Researcher: Which surface of the target does this 85-residue minibinder cover? The target is a glycoside hydrolase family 16 protein from Phanerochaete carnosa.

Target: MSKSQEASGTVDTHETGNSWKGTFTVDDVEYLFSATMNPNVSAFTISDAKLHYNDTEDLTGSSVDYYGTVGKELNVTLENGVTITGSLEVGTAVYPETNIVGSGTWNARPAIVSLR

Starting binder: DEYLPSENFTEDDLKEVIRKVFGLSEDEDLEFTGSENSLEGSRFTSDKVDAKLVGIEPYENFIELDIYTFKKDLTYSPGVKFEDN

This is the structural model for those sequences.
């Protein structure tokens, strides 16, 4: 089996539940996955989300499809096999458990660069 | 004296940021193809990187850049600040 790597981060939805963003720290670089959510769900937050990937090269792309479910937990699989999981914060659980799809874009935020 | 960071941010400053973000030594050639009268849209090419500056956002004490890399299809968004003497 392929080796998997794990990173910790957060997931937050837009207040309308039509989009979400995952933020994960890998080797002092923040990787952000910003994605649509279809259908819309009640807004939620995950404060201890997990990202599973094989190599940081997997954390790339500007139109990356995903599918998954959201209920008491979020379970997302990106088209390249990366997964994002975590338990929704108490009181923000989505009911009933909902199948979701969408697409998203990766961005990276390296350390601040100092000049002169 | 007040600085507006974007007005003082030069082509040479941008090249230095590219070298630091992508790990290029001073000895490595970095080809620069700029847009006339604007840093936004400048293209940077070396053996290791092929990138384009797609955004500059000035703030009070730093500049945020958006640098798109063609090889990875990934945008890097470093913050940049100038150190005092």

Modeller: Mainly two strands near the C-terminus and their connecting loop, Trp106 to Arg116, plus the loop around Gly61. Binder strands 5 and 6 pair with the target's backbone, while helix 2 covers its Val113 and Leu115. All structures and outcomes here are computed, not measured. Changed residues are the binder's, their contact partners are the target's, and the reference is the best design so far.

Researcher: The first candidate changes two loop residues: Glu40 to Leu, with no steady contact, and Glu83 to Asp, which rests on Ser114 and pairs with Leu115's backbone. Does that improve or spoil binding?

Modeller: It is predicted to improve it, and becomes the reference. Asp83 keeps the backbone bond but leaves Ser114, and Leu40 makes no steady contact, so the contacts don't explain the gain.

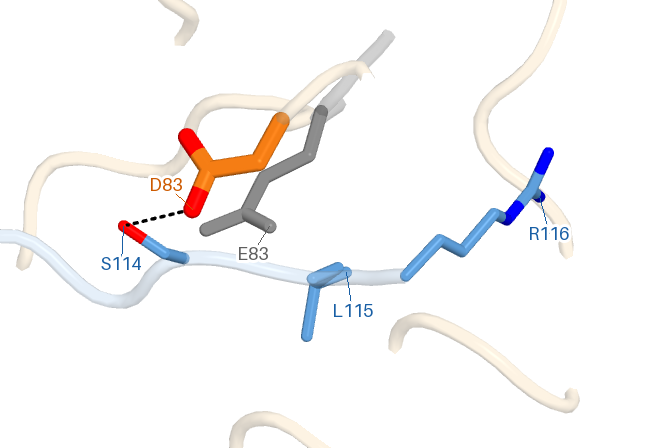
Glu83 to Asp beside Ser114, Leu115 and Arg116, with the old side chain gray, the new orange and the target blue. Here and below, any dashes link polar atoms that lie close in one sampled model; some don't hold up in repeat predictions, and the text doesn't count them.

Researcher: Helix residue Glu16 lies against Leu115, and Asp73 in strand 5 hydrogen-bonds to Gly61 and Ser62. True or false: Glu16 to Ser with Asp73 to Glu changes binding very little.

Modeller: False; predicted binding deteriorates sharply, with no reliable placement of the binder. Serine may cover Leu115 poorly, or glutamate may overreach Ser62.

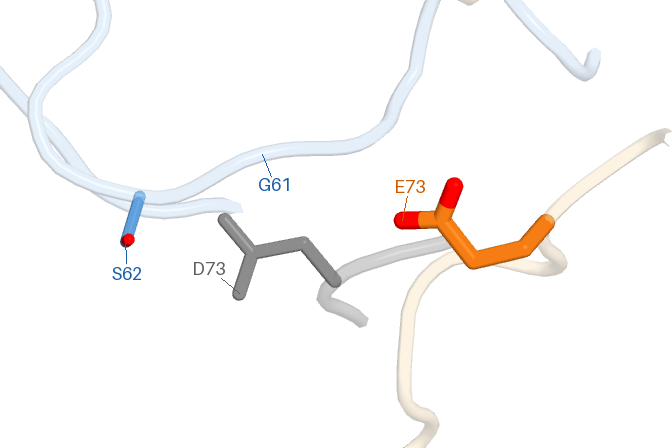
Asp73 to Glu, overlaid on the earlier pose, near Gly61 and Ser62.

Researcher: Val21 in helix 2 and Pro78 in a loop both touch Pro110, and Glu64 in strand 4 forms a salt bridge with Arg109. With Val21 to Tyr, Glu64 to Lys and Pro78 to Ala, is the complex more or less stable?

Modeller: Much less stable, the predictions say, and its arrangement is uncertain. Lysine could repel Arg109, while the other changes may disturb the fit around Pro110.

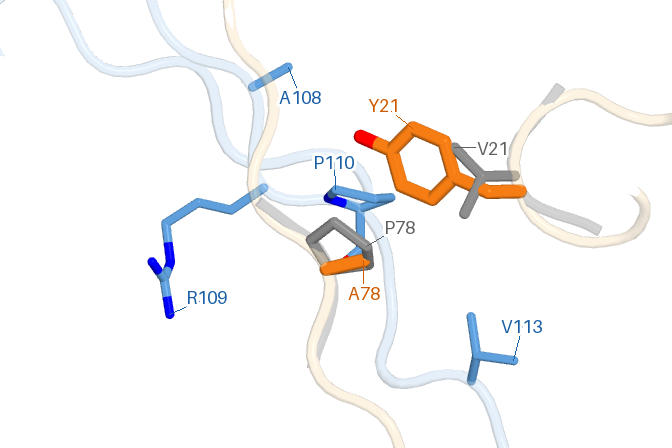
Val21 to Tyr and Pro78 to Ala, overlaid on the earlier pose, near Arg109 and Pro110.

Researcher: Loop residue Asn8 grazes Arg116, Pro78 touches Pro110, and Phe82 in strand 6 covers Leu115 and Arg116. Do Asn8 to Leu, Pro78 to Arg and Phe82 to Tyr improve affinity?

Modeller: No, predicted affinity drops steeply, and no convincing complex emerges. Losing proline's rigidity between the two binding strands is one possible cause.

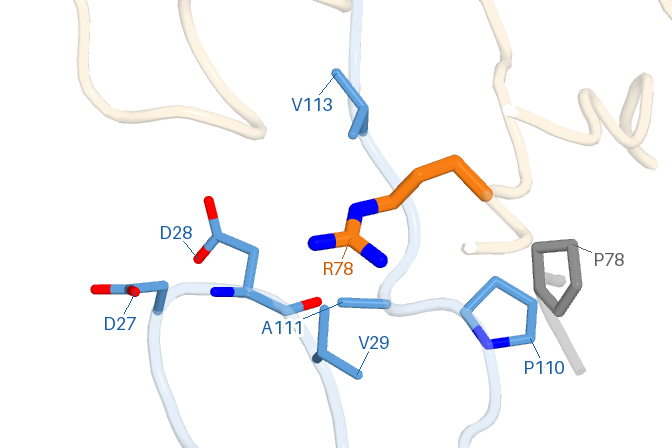
Pro78 to Arg near Asp27, Asp28 and Pro110.

Researcher: Take Glu64 to Arg, at the Arg109 bridge, and Val80 to Asn, where strand 6 meets Leu115. Is affinity likely to rise or fall?

Modeller: It is expected to fall a long way, leaving the binder's position unresolved. Like charges would face each other, and a polar amide probably suits Leu115 poorly.

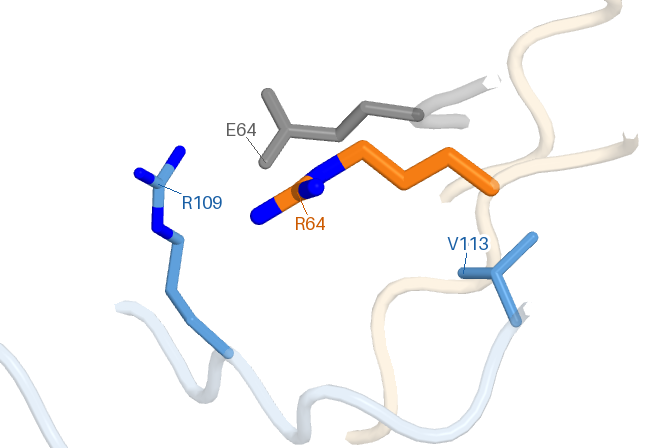
Glu64 to Arg near Arg109 and Val113.

Researcher: In strand 5, Asp73 holds Gly61 and Ser62, Leu74 nestles among Thr60, Trp106, Asn107 and Ala108, and Thr75 hydrogen-bonds to Asn107 and Ala108. What is the net effect of Asp73 to Glu, Leu74 to Ala and Thr75 to Ile?

Modeller: A large predicted loss, without a dependable pose. Alanine would leave leucine's niche underfilled, though its neighbours may contribute.

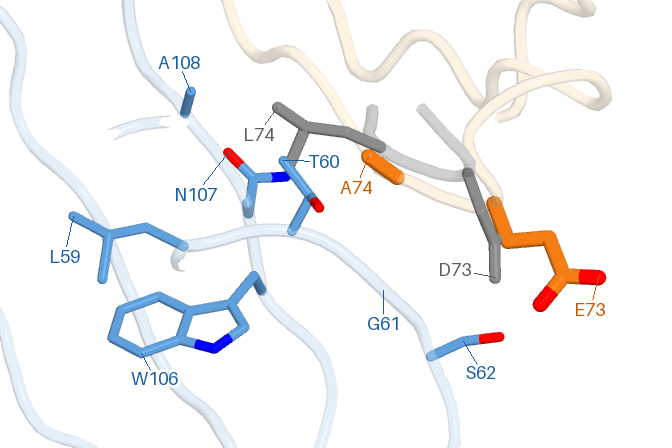
Leu74 to Ala and Asp73 to Glu near Thr60, Ser62 and Trp106.

Researcher: Do Val21 to Phe and Pro78 to Phe, both against Pro110, with Phe82 to Tyr, over Leu115 and Arg116, help or spoil binding?

Modeller: They spoil it in the model. All three keep their partners and Phe78 adds Val113, but the binder's Val17 loses Val113. The rings may crowd the helix away.

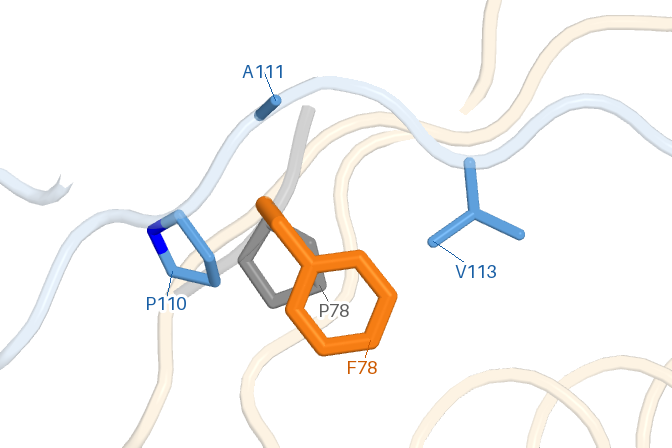
Pro78 to Phe near Pro110, Ala111 and Val113.

Researcher: True or false: Leu74 to Asn, in the niche by Trp106, plus Phe82 to Tyr, over Leu115 and Arg116, makes little difference.

Modeller: False; computed binding is far worse, with no trustworthy pose. The previous candidate still docks with Tyr82, so suspicion falls on putting polar asparagine where leucine packs.

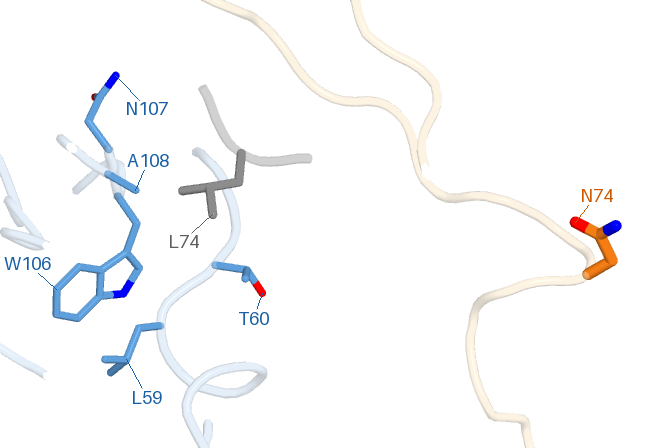
Leu74 to Asn, overlaid on the earlier pose, near Thr60, Trp106 and Ala108.

Researcher: Val80 touches Leu115. Lys81 lies on Ile112 and Ser114 and pairs with the backbone of Val113 and Leu115. Would Val80 to Ile and Lys81 to Glu make the complex more or less stable?

Modeller: About equally stable, by prediction, so the reference stands. Ile80 adds Val113, and Glu81 keeps its contacts and hydrogen-bonds to Ser114. The binder's Phe9 and Phe62 gain packing, but its Val17 loses Val113 and its Glu64 loses Arg109. These may cancel.

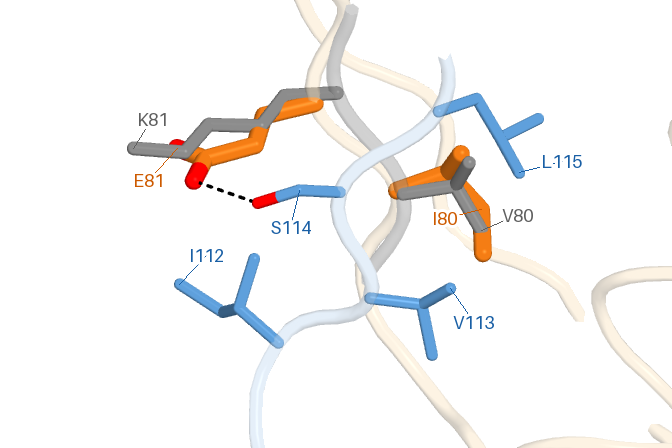
Lys81 to Glu and Val80 to Ile along Ile112 through Leu115.

Researcher: Glu64 bridges to Arg109, Tyr76 in strand 5 covers Ala108 and Pro110, and Gly79 in strand 6 pairs with Val113's backbone. Do Glu64 to Ser, Tyr76 to Gly and Gly79 to Phe improve affinity?

Modeller: No, modelled affinity plunges and the docking becomes doubtful. Glycine at 76 removes a ring and could loosen the strand, but no change is isolated.

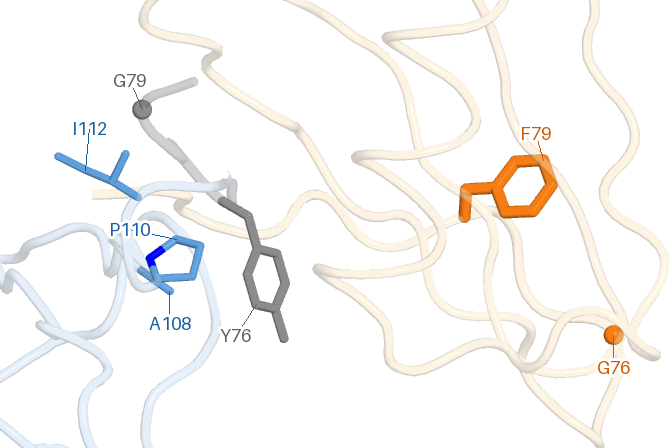
Gly79 to Phe and Tyr76 to Gly, overlaid on the earlier pose, near Ala108, Pro110 and Ile112.

Researcher: Pro5 in helix 1 and Ile18 in helix 2 lack steady contacts; Gly79 has only its Val113 backbone pairing. Would Pro5 to Lys, Ile18 to Val and Gly79 to Leu gain or lose affinity?

Modeller: They are predicted to gain it, and all three enter the reference. Leu79 keeps the pairing and leans on Arg109, to which the binder's Ser77 gains a backbone hydrogen bond. Leucine plausibly covers arginine's nonpolar stem, although Lys5 and Val18, still without steady contacts, could help indirectly.

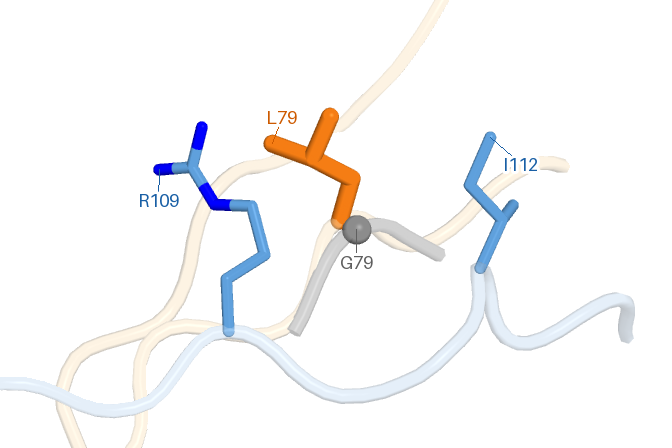
Gly79 to Leu near Arg109 and Ile112.

Researcher: What is the net effect of Leu74 to Met, by Trp106, Tyr76 to Asp, against Ala108, and Phe82 to Leu, over Leu115 and Arg116?

Modeller: A heavy predicted loss, with no clear binding mode. Two aromatic rings disappear and a charge arrives beside Ala108, probably weakening nonpolar packing.

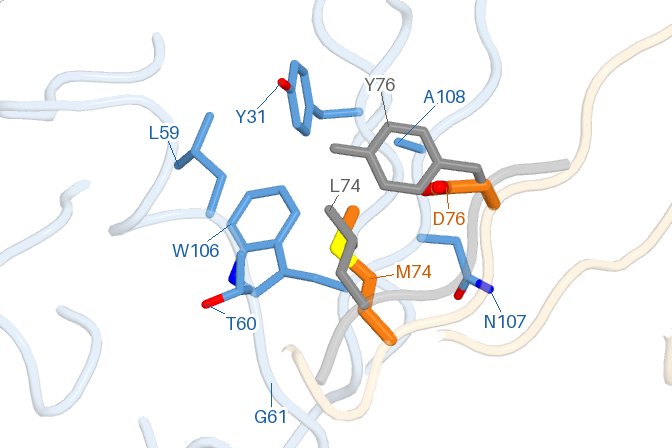
Leu74 to Met and Tyr76 to Asp near Tyr31, Trp106 and Ala108.

Researcher: Helix residue Lys20 lies on Val113 and hydrogen-bonds to Ser114's backbone, while Glu64 and Leu79 both engage Arg109. Do Lys20 to Ser, Glu64 to Asp and Leu79 to Ala improve or spoil binding?

Modeller: They are expected to spoil it. Ser20 loses the hydrogen bond, and Asp64 and Ala79 both leave Arg109, apparently for lack of reach. The binder's Phe9 gains Leu115, but its Asn8 loses a backbone bond to Arg116.

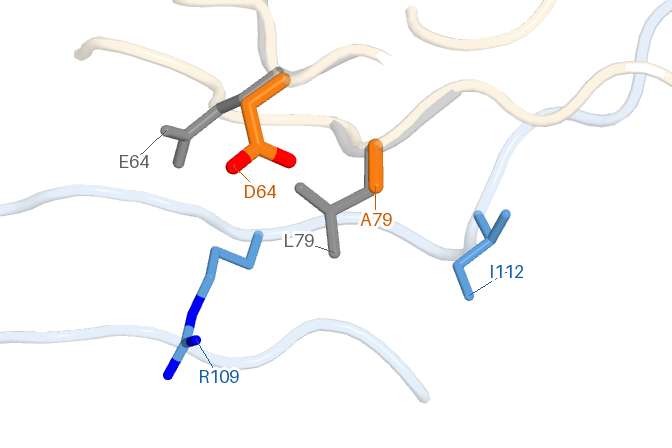
Leu79 to Ala and Glu64 to Asp near Arg109 and Ile112.

Researcher: Loop residue Phe9 brushes Leu115, Thr75 bonds to Asn107 and Ala108, and Pro78 touches Pro110. True or false: Phe9 to Gln, Thr75 to Gly and Pro78 to Lys hardly affect binding.

Modeller: False; predicted binding collapses, and the pose is unreliable. Adding glycine and removing proline may leave the pairing segment too flexible.

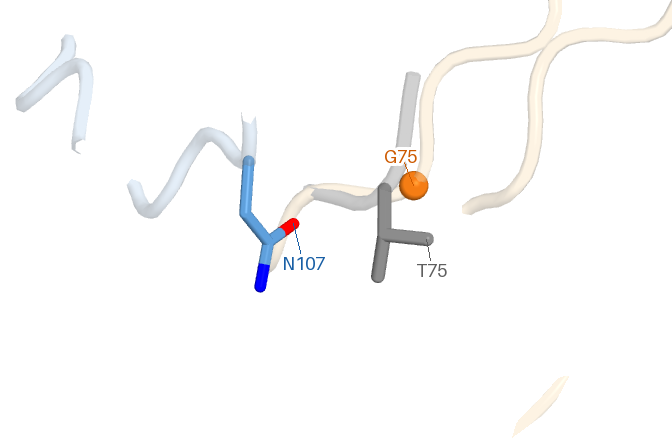
Thr75 to Gly beside Asn107.

Researcher: Val17 in helix 2 touches Val113 and Leu115, and Leu79 leans on Arg109. With Val17 to Ile and Leu79 to Ile, is the complex more or less stable?

Modeller: Less stable, as computed. Both keep their partners, but the binder's Asn8, Asp13 and Phe82 all lose Arg116. The altered shapes may shift that end of the interface.

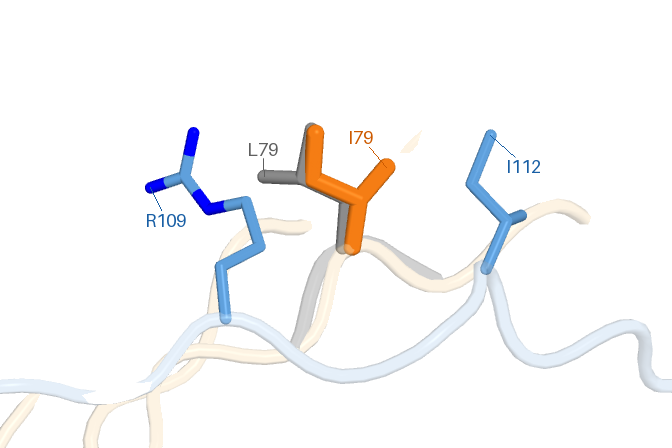
Leu79 to Ile near Arg109 and Ile112.

Researcher: Glu16 touches Leu115, Lys20 holds Val113 and Ser114, and loop residue Lys72 forms a salt bridge with Glu57. Do Glu16 to Arg, Lys20 to Arg and Lys72 to Asn improve affinity?

Modeller: No, predicted affinity drops. The arginines preserve their contacts, while Asn72 trades the bridge for packing on Thr60. That trade, or extra positive charge near the target's Arg116, could be responsible.

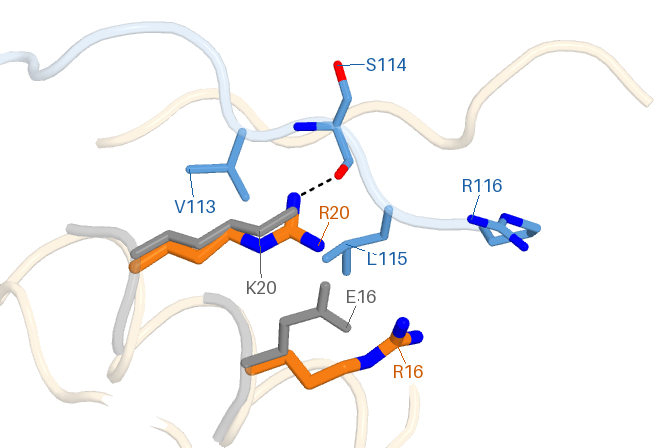
Lys20 to Arg and Glu16 to Arg along Val113 through Arg116.

Researcher: Asp13, Val17 and Phe82 surround Leu115, and Asp13, in helix 2, also bridges to Arg116. Would Asp13 to Trp, Val17 to Ala and Phe82 to Glu gain or lose affinity?

Modeller: They are expected to lose a great deal, with no credible docking. The bridge is forfeited, and the nonpolar cover of Leu115 is probably disrupted.

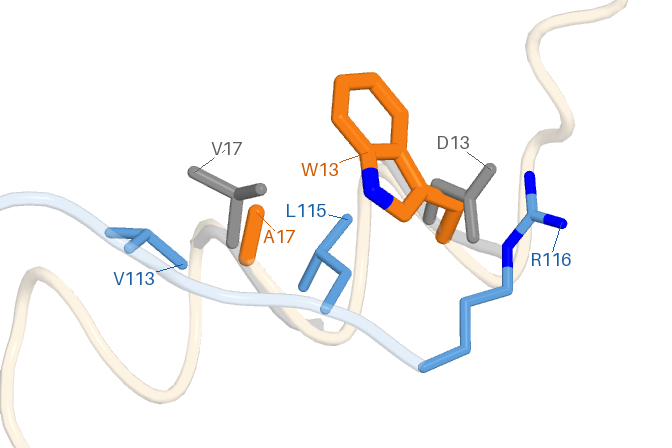
Asp13 to Trp and Val17 to Ala, overlaid on the earlier pose, near Val113, Leu115 and Arg116.

Researcher: Which design comes out best overall?

Modeller: The one carrying Pro5 to Lys, Ile18 to Val, Glu40 to Leu, Gly79 to Leu and Glu83 to Asp. It is predicted to bind better than the start, with a confidently modelled interface.

Final binder: DEYLKSENFTEDDLKEVVRKVFGLSEDEDLEFTGSENSLLGSRFTSDKVDAKLVGIEPYENFIELDIYTFKKDLTYSPLVKFDDN

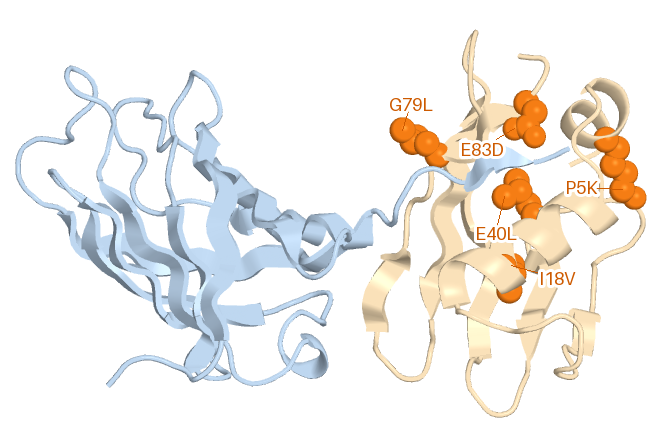
The final complex, target pale blue and binder pale orange, with changed side chains as orange spheres.

Researcher: What does this target want from a binder?

Modeller: The predictions favor backbone pairing from binder residues 73 to 83 with the target's Gly61, Ala108, Val113 and Leu115. Around it they favor well-fitted nonpolar side chains: Leu74 by Trp106, Tyr76 on Ala108, Val21 and Pro78 on Pro110, Leu79 on Arg109, and Val17, Phe82 and valine or isoleucine at 80 around Leu115. The favored polar contacts are Asp13 to Arg116, Lys20 to Ser114, Glu64 to Arg109, Lys72 to Glu57 and Asp73 to Ser62, while binder position 81 appears to accept either charge.

They disfavor positive charge facing Arg109, glycine in strand 5, crowding around Pro110, and small or polar replacements at the main nonpolar contacts. Since every candidate combines changes, each single-position preference remains an inference.